# Mutating an antibody Fv against a bacterial carrier domain-containing protein

The starting design was an antibody Fv set against a largely helical face of its target, a bacterial carrier domain-containing protein. All structures here were predicted, and every outcome was computed from them rather than measured.

Target: MNINEIFKEVFDVNAEKLDKNTKLTDIEAWDSMTHMILISKIEEVYEIELTGDEIAGMQDLETIKEILQNRKVHIA

Starting design: VH: EVQLQQSGAELVRPGALVKLSCKASGFTFTRYAMHWVKQRPEQGLEWIGRIDPKNGETIYDPKFQGKASITADTSSNTAYLQLSSLTSEDTAVYYCARSLGKRLPGMMQYWGQGTSVTVSS VL: DIQMTQSPASLSVSVGETVTITCRASENINKFLAWYQQKQGKSPQLLVYAASFLLDGVPSRFSGSGSGTQYSLKINSLQSEDFGNYYCQHGEYDDPTTFGGGTKLEIK

In silico complex, binder last:
């Protein structure tokens, strides 16, 4: 499962069609619960545990990719 | 493959103590809360409590305070439920369950096969 | 403690019918709600988490909905393998969890 499939499952959106500057909070399906599910899916798929600082910094798709790259995780 | 293998059936006398085990495999044991759930014959599900295996912290339903003790051994990837001062009301099937994830520790995704405990005189 | 009131206690229905099971929480549980199925002699199985998310492998005829204090599980086009017991469950992060009283779904 890749990040695009996670976004489709959690938010019902095609992540490839999001504007690079789209904030997660601007996604129609976003709320505090879907945010927690997104975090949980990322942790499960990539076998990592995100820190409070990393979670607080997750504002858009590009930031998520940066966090995963800093963890040396292949995001395909 | 995630698996939770529970210990075998117990036949015990009133007033005794029993310790049930739940051996986990196929996942990182310390990343998930482990729950215990009671089901008396022909009855619904009753949540007993859960443990965070990483730090040993527990949360219990108030009804089971003093009756149940939940522990975890990270060296053997095993969670335990100890039941004390057994009475006929403790006759039930006991399930262990693994949480869905760290962020949703209260929701139970994988379940063991259950352990039958029979308390008889 | 949060109380979960599940209804109905039992249903007798035919294959192909649509059923709805409801669960009311004594206070707002913010979608921290799960639905479980338990067939006779088997362990419970998670169907729906976070009120509306289907666990992978659960048939699409199952759906969950709701918010605040009121939640529902709907089964469209009931199949023979869907008979059994259903439980809702509140499961917030730091709180004790609570199950509803259950709904027995029987073939008519």

Numbering runs sequentially along each chain, without an antibody scheme.

VL covered a hydrophobic patch. VL F32 lay against target M33, VL Y49 against target I37, VL A50 against both, and VL F53 across target V10, T34 and I37. VL K31 formed a salt bridge with target D31, while VL D56 sat near the like charge of target E9.

VH met a more acidic region. VH R103 ran along target M36, I39 and S40, formed a salt bridge with target E43 and hydrogen-bonded to the backbone of target L50. VH K102 paired with target E49. VH R31 rested on target E47 and I48, with a hydrogen bond to the backbone of the former.

## VH K54->R

With VH K54->R, the modelled interface was essentially unchanged. The CDR-H2 lysine had only grazed target E49, whereas arginine formed a salt bridge with it. An ion pair at the rim may gain little over leaving both charges in water. The starting design remained the current lead.

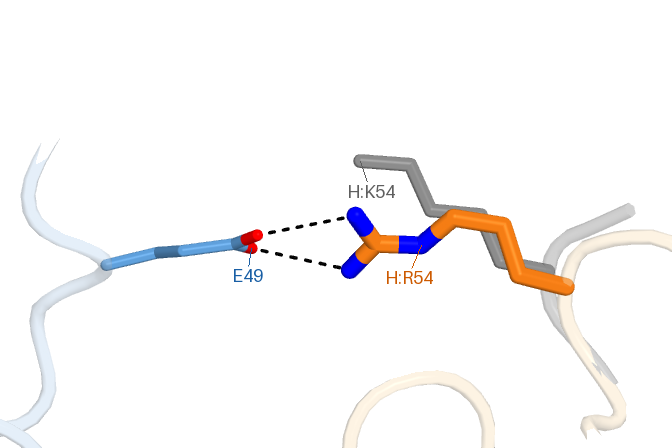
VH K54->R beside target E49, with the old side chain in gray, the new one in orange and the target residue in blue. Here and below, any dashes link polar atoms that lie close in one sampled model; only those that persist from model to model count as bonds in the text.

## VL F32->I + Y49->W

The modelled interface deteriorated sharply with VL F32->I + Y49->W. VL F32 in CDR-L1 had covered target M33, and the framework residue VL Y49 had covered target I37. The mutant could not be placed reliably, so its contacts were unknown. A branched isoleucine or a bulkier indole may have fitted the patch poorly, but neither was tested alone.

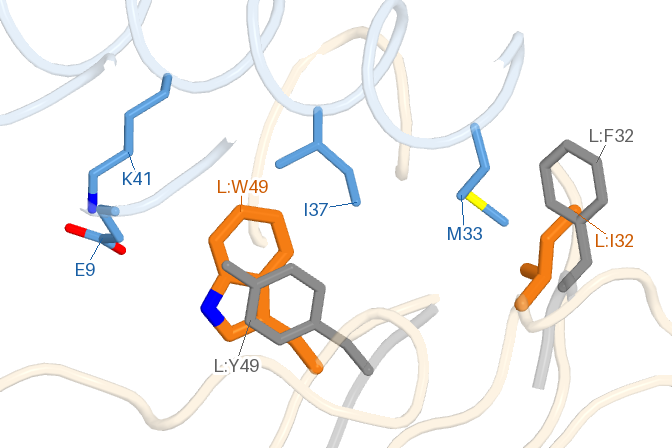
VL F32->I + Y49->W with target E9, M33, I37 and K41.

## VL F32->Q

VL F32->Q left the modelled interface about level and was not kept. Glutamine lay against target M33 as phenylalanine had, and VH L104 gained a contact with target I37. An aromatic ring seemed dispensable here, perhaps because the methylene groups of glutamine can also meet a flexible methionine.

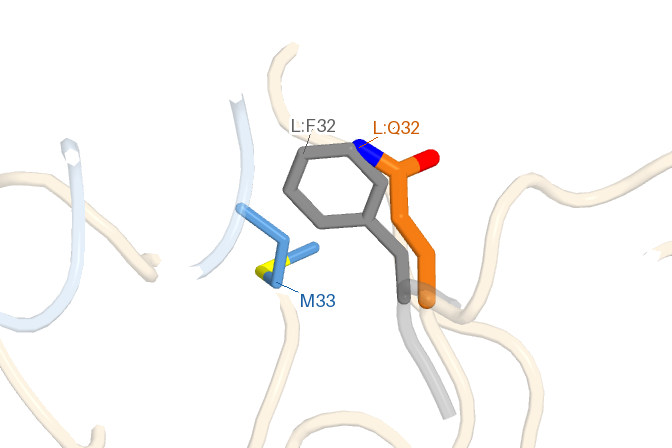
VL F32->Q next to target M33.

## VH L104->I + VL F53->L

Combining VH L104->I + VL F53->L made the modelled interface deteriorate. VH L104 in CDR-H3 had only brushed target M33 and I37, while VL F53 in CDR-L2 had spanned target V10, T34 and I37. No dependable pose emerged. Loss of the broad ring was a plausible cause, although the altered branching in CDR-H3 could also have mattered.

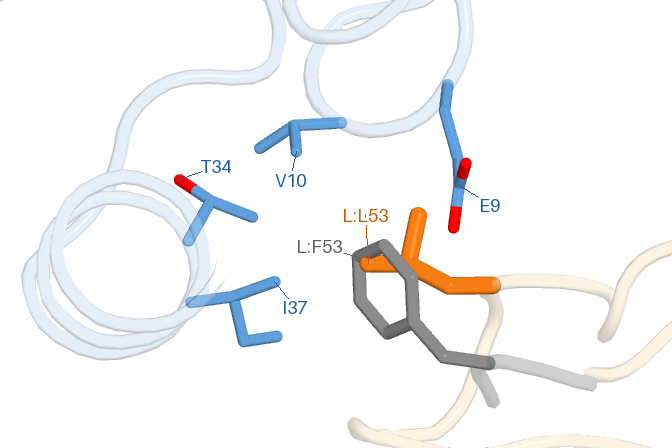
VL F53->L with target E9, V10, T34 and I37.

## VH R103->K

After VH R103->K, the modelled interface deteriorated. This CDR-H3 arginine had linked target E43 to the backbone of target L50 while lying along the neighbouring helix. The lysine mutant had no trustworthy placement. Positive charge alone appeared insufficient, possibly because lysine lacks the reach and the flat array of hydrogen-bond donors that arginine offers.

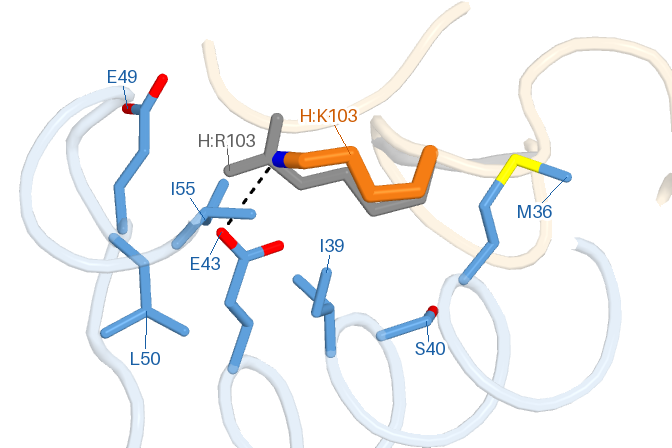
VH R103->K among target M36, I39, S40, E43, E49, L50 and I55.

## VH A33->D + G101->S

The modelled interface improved with VH A33->D + G101->S, and this mutant became the current lead. VH G101 in CDR-H3 had scarcely reached target S40, but serine supplied a hydroxyl and formed a hydrogen bond with that residue. VH position 33 in CDR-H1 had no lasting target contact before or after, and VH R31 lost its packing against target I48. The new hydrogen bond was the most visible explanation, though the two mutations were not separated.

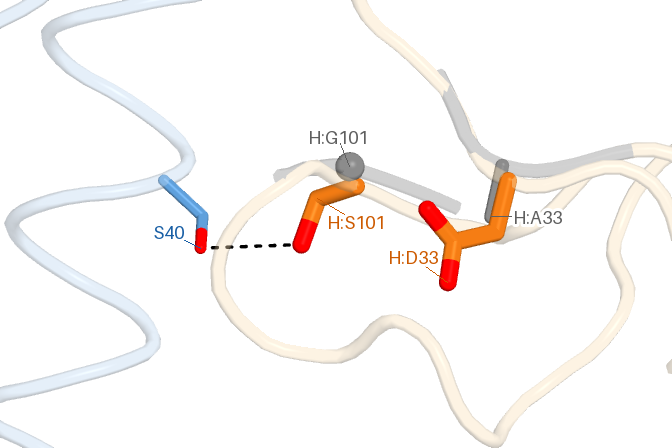
VH A33->D + G101->S with target S40.

## VH R103->W

VH R103->W caused the modelled interface to deteriorate. Tryptophan lay against target M36, I39 and I55 and hydrogen-bonded to target E43, but the salt bridge and the bond to the target L50 backbone were gone. Elsewhere, VH K102 lost its packing on target E49, VL K31 its salt bridge with target D31, and VL A50 its contact with target I37. Hydrophobic bulk apparently could not replace the polar interactions of arginine.

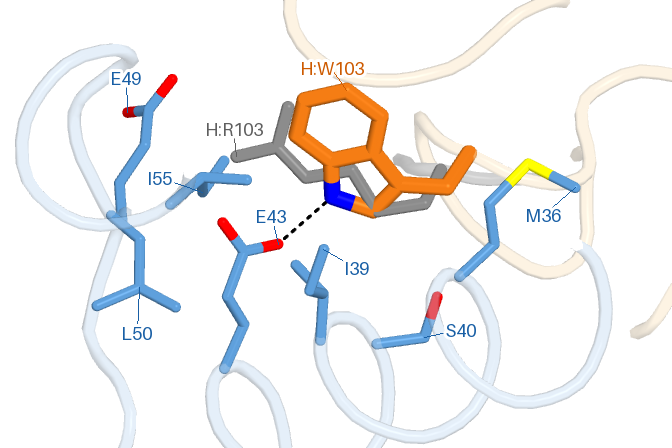
VH R103->W among target M36, I39, S40, E43, E49, L50 and I55.

## VL D95->S

VL D95->S made no appreciable difference to the modelled interface. Neither side chain at this CDR-L3 position held a target contact. VH R31 regained a hydrogen bond to the backbone of target E47, but the current lead stayed as it was.

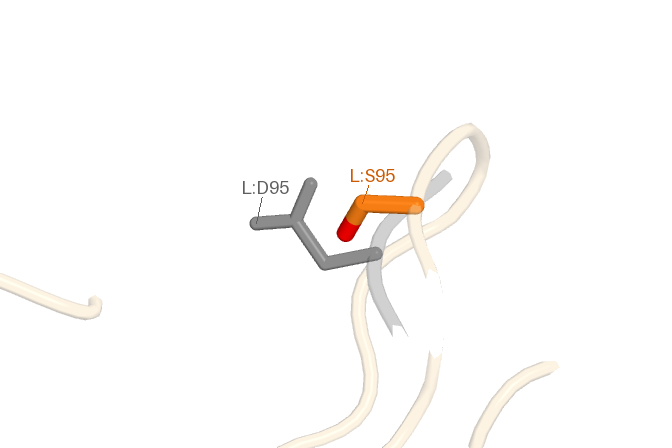
VL D95->S, with no target residue close enough to draw.

## VL Y49->N + F53->W

With VL Y49->N + F53->W, the modelled interface deteriorated severely. Both original rings had rested on target I37, with VL F53 also reaching target V10 and T34. The mutant yielded no reliable arrangement. A small polar asparagine may have uncovered the patch, or tryptophan may have crowded it.

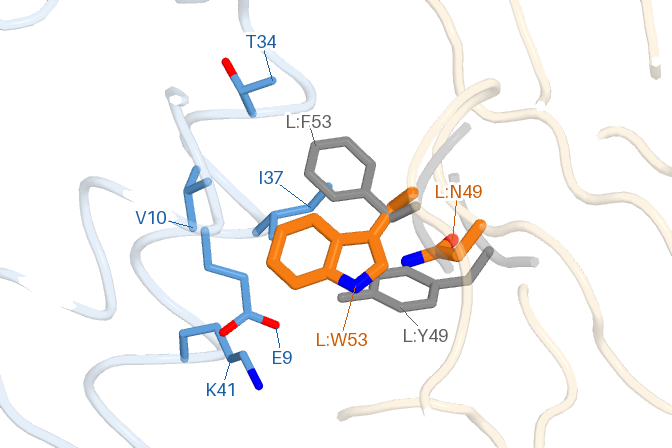
VL Y49->N + F53->W with target E9, V10, T34, I37 and K41.

## VH R103->A + VH L104->M + VL K31->R

A large deterioration of the modelled interface followed VH R103->A + VH L104->M + VL K31->R. In the current lead, VH R103 had held target E43 and L50, VH L104 had touched target M33, and VL K31 had paired with target D31. The mutant's pose was too uncertain to read. Removing the arginine was a likely contributor, given the earlier single mutations there, but the effects of the other two were unresolved.

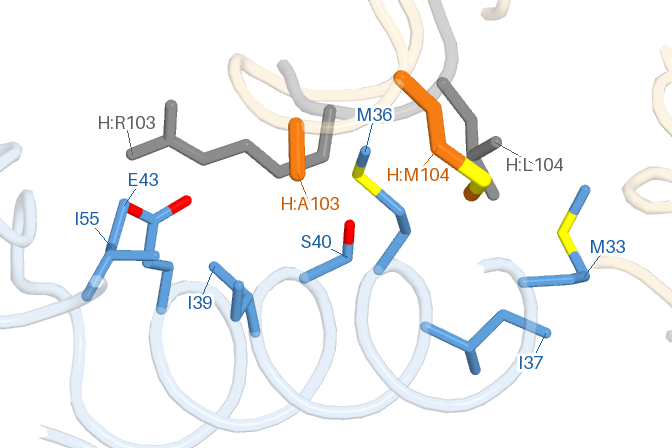
VH R103->A + L104->M with target M33, M36, I37, I39, S40, E43 and I55.

## VH S101->D + VL F32->Y + VL F53->I

The modelled interface deteriorated under VH S101->D + VL F32->Y + VL F53->I. VH D101 kept the hydrogen bond to target S40 and also packed against it, and VL Y32 still met target M33. VL I53, however, contacted target E9 instead of V10, T34 and I37.

VH R103 gained a hydrogen bond to target S40 but lost target I39 and the L50 backbone, and VH K102 stopped packing against target E49. New contacts from VH L104 to target I37 and from VL Y49 to target E9 did not compensate. Either the missing ring or an added negative charge near the target's acidic region could have been responsible.

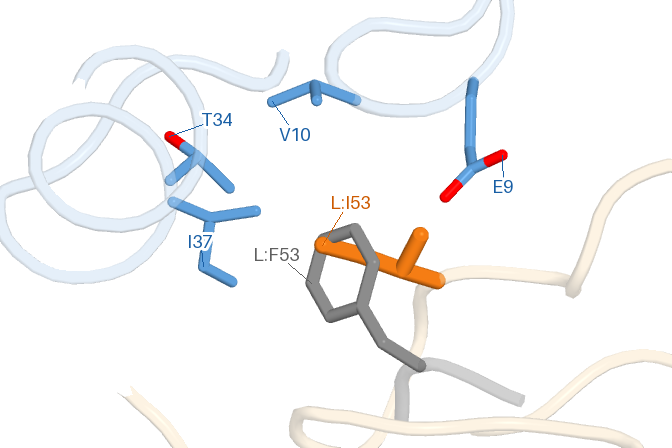
VL F53->I with target E9, V10, T34 and I37.

## VL L55->Q

VL L55->Q improved the modelled interface and was carried forward in the current lead. Neither leucine nor glutamine at this CDR-L2 position engaged the target steadily. On the other chain, VH R31 gained packing and a backbone hydrogen bond with target E47, while VH R103 lost its packing against target S40. The effect was presumably indirect, and the contacts did not explain it clearly.

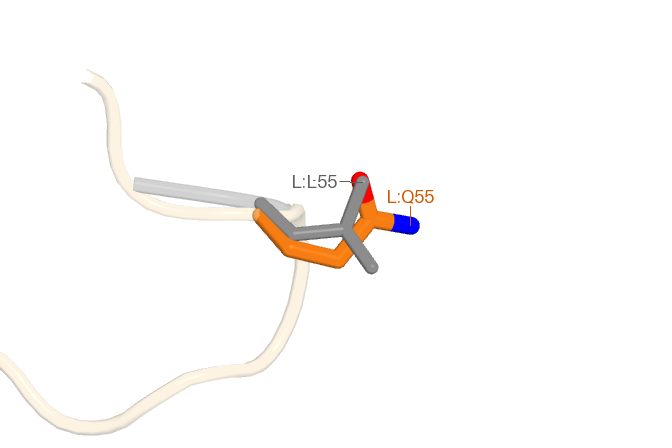
VL L55->Q, with no target residue within drawing range.

## VH S101->R + VH R103->S + VL F32->L

On introducing VH S101->R + VH R103->S + VL F32->L, the modelled interface deteriorated greatly. The replaced residues had contacted target S40, the target I39/E43/L50 site and target M33, respectively. No credible pose was obtained. An arginine two positions earlier in CDR-H3 apparently could not stand in for VH R103, at least alongside the VL mutation.

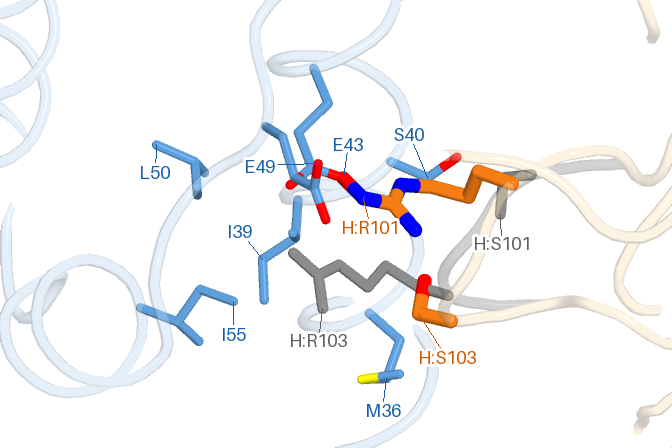
VH S101->R + R103->S among target M36, I39, S40, E43, E49, L50 and I55.

## VH K54->R on the current lead

Tried on this later background, VH K54->R left the modelled interface much as it was. The lysine by now formed its own salt bridge with target E49, and arginine simply reproduced it. Either cation seemed adequate, and lysine stayed.

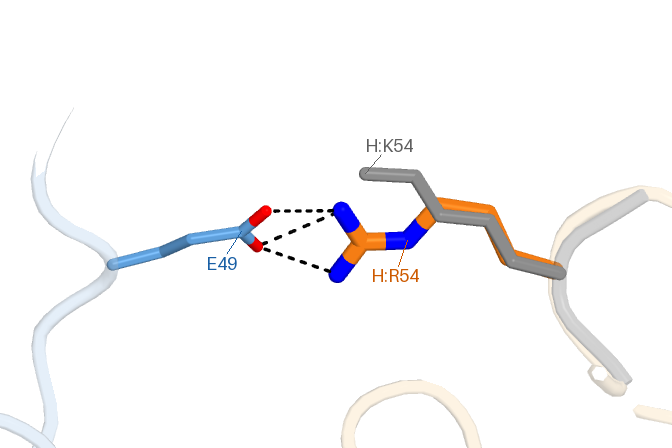
VH K54->R next to target E49.

## VL N30->D + Y93->N + D95->S

With VL N30->D + Y93->N + D95->S, the modelled interface improved, and all three mutations entered the current lead. VL position 30 in CDR-L1 grazed target M33 both before and after. In CDR-L3, VL N93 lightly touched target M36 where tyrosine had held no stable contact, and VL position 95 remained unengaged. These faint contacts did not account for the gain. VL D95->S had been neutral alone on an earlier background, which hinted at the other mutations or the combination.

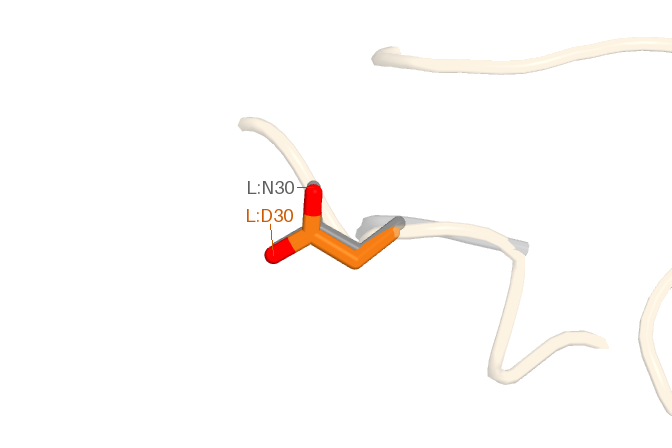
VL N30->D, with no target residue near enough to show.

## VH M107->L + VL S95->D

The modelled interface held about steady with VH M107->L + VL S95->D, and the pair was not adopted. Neither position, in CDR-H3 and CDR-L3 respectively, made a persistent target contact in either form. VL K31 gained packing against target M33 and VL A50 against target I37, without evident benefit. VL position 95 again appeared to matter little.

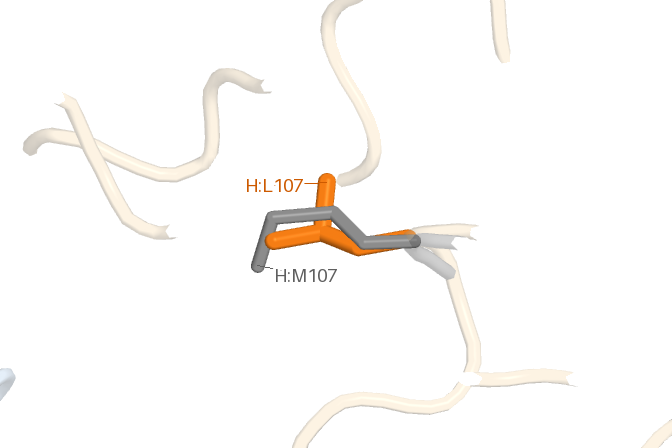
VH M107->L, with no target residue close enough to appear.

## The final design

The best design carried VH A33->D + G101->S and VL N30->D + L55->Q + Y93->N + D95->S. Its modelled interface was greatly improved over the start, and was predicted with moderate confidence.

Final design: VH: EVQLQQSGAELVRPGALVKLSCKASGFTFTRYDMHWVKQRPEQGLEWIGRIDPKNGETIYDPKFQGKASITADTSSNTAYLQLSSLTSEDTAVYYCARSLSKRLPGMMQYWGQGTSVTVSS VL: DIQMTQSPASLSVSVGETVTITCRASENIDKFLAWYQQKQGKSPQLLVYAASFLQDGVPSRFSGSGSGTQYSLKINSLQSEDFGNYYCQHGENDSPTTFGGGTKLEIK

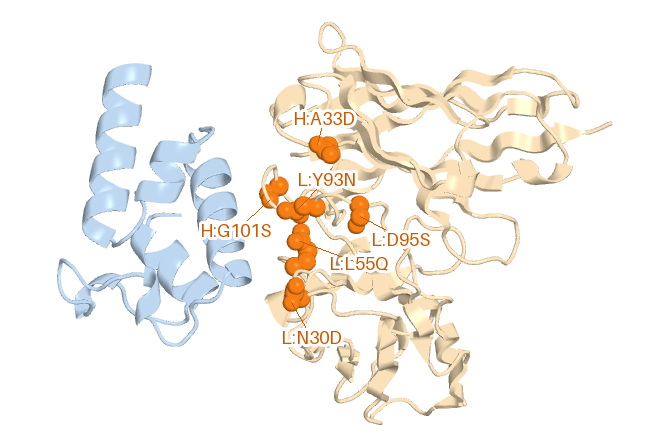
The final complex, with the target in pale blue, the binder in pale orange and the side chains that differ from the start as orange spheres.

## What this target wants from a binder

The predictions favored arginine at VH 103, lying on target I39 and joining target E43 to the L50 backbone. Lysine and tryptophan each fell short, as did combinations containing alanine or serine there. Around it, the best design had a small hydrogen-bonding serine at VH 101 for target S40, VH R31 against target E47, and cations at VH 54 and 102 for target E49 and at VL 31 for target D31.

Over target T34 and I37, the models favored keeping the aromatic VL Y49 and F53. Every mutant that altered either deteriorated, although each carried more than one mutation. Target M33 and M36 were covered by VH L104 and VL F32, with glutamine tolerated at the latter position.

Overall, the predictions argued against replacing the central arginine or resizing the rings over target I37. The gains came from mutants that preserved this core and changed positions with little or no previous target contact.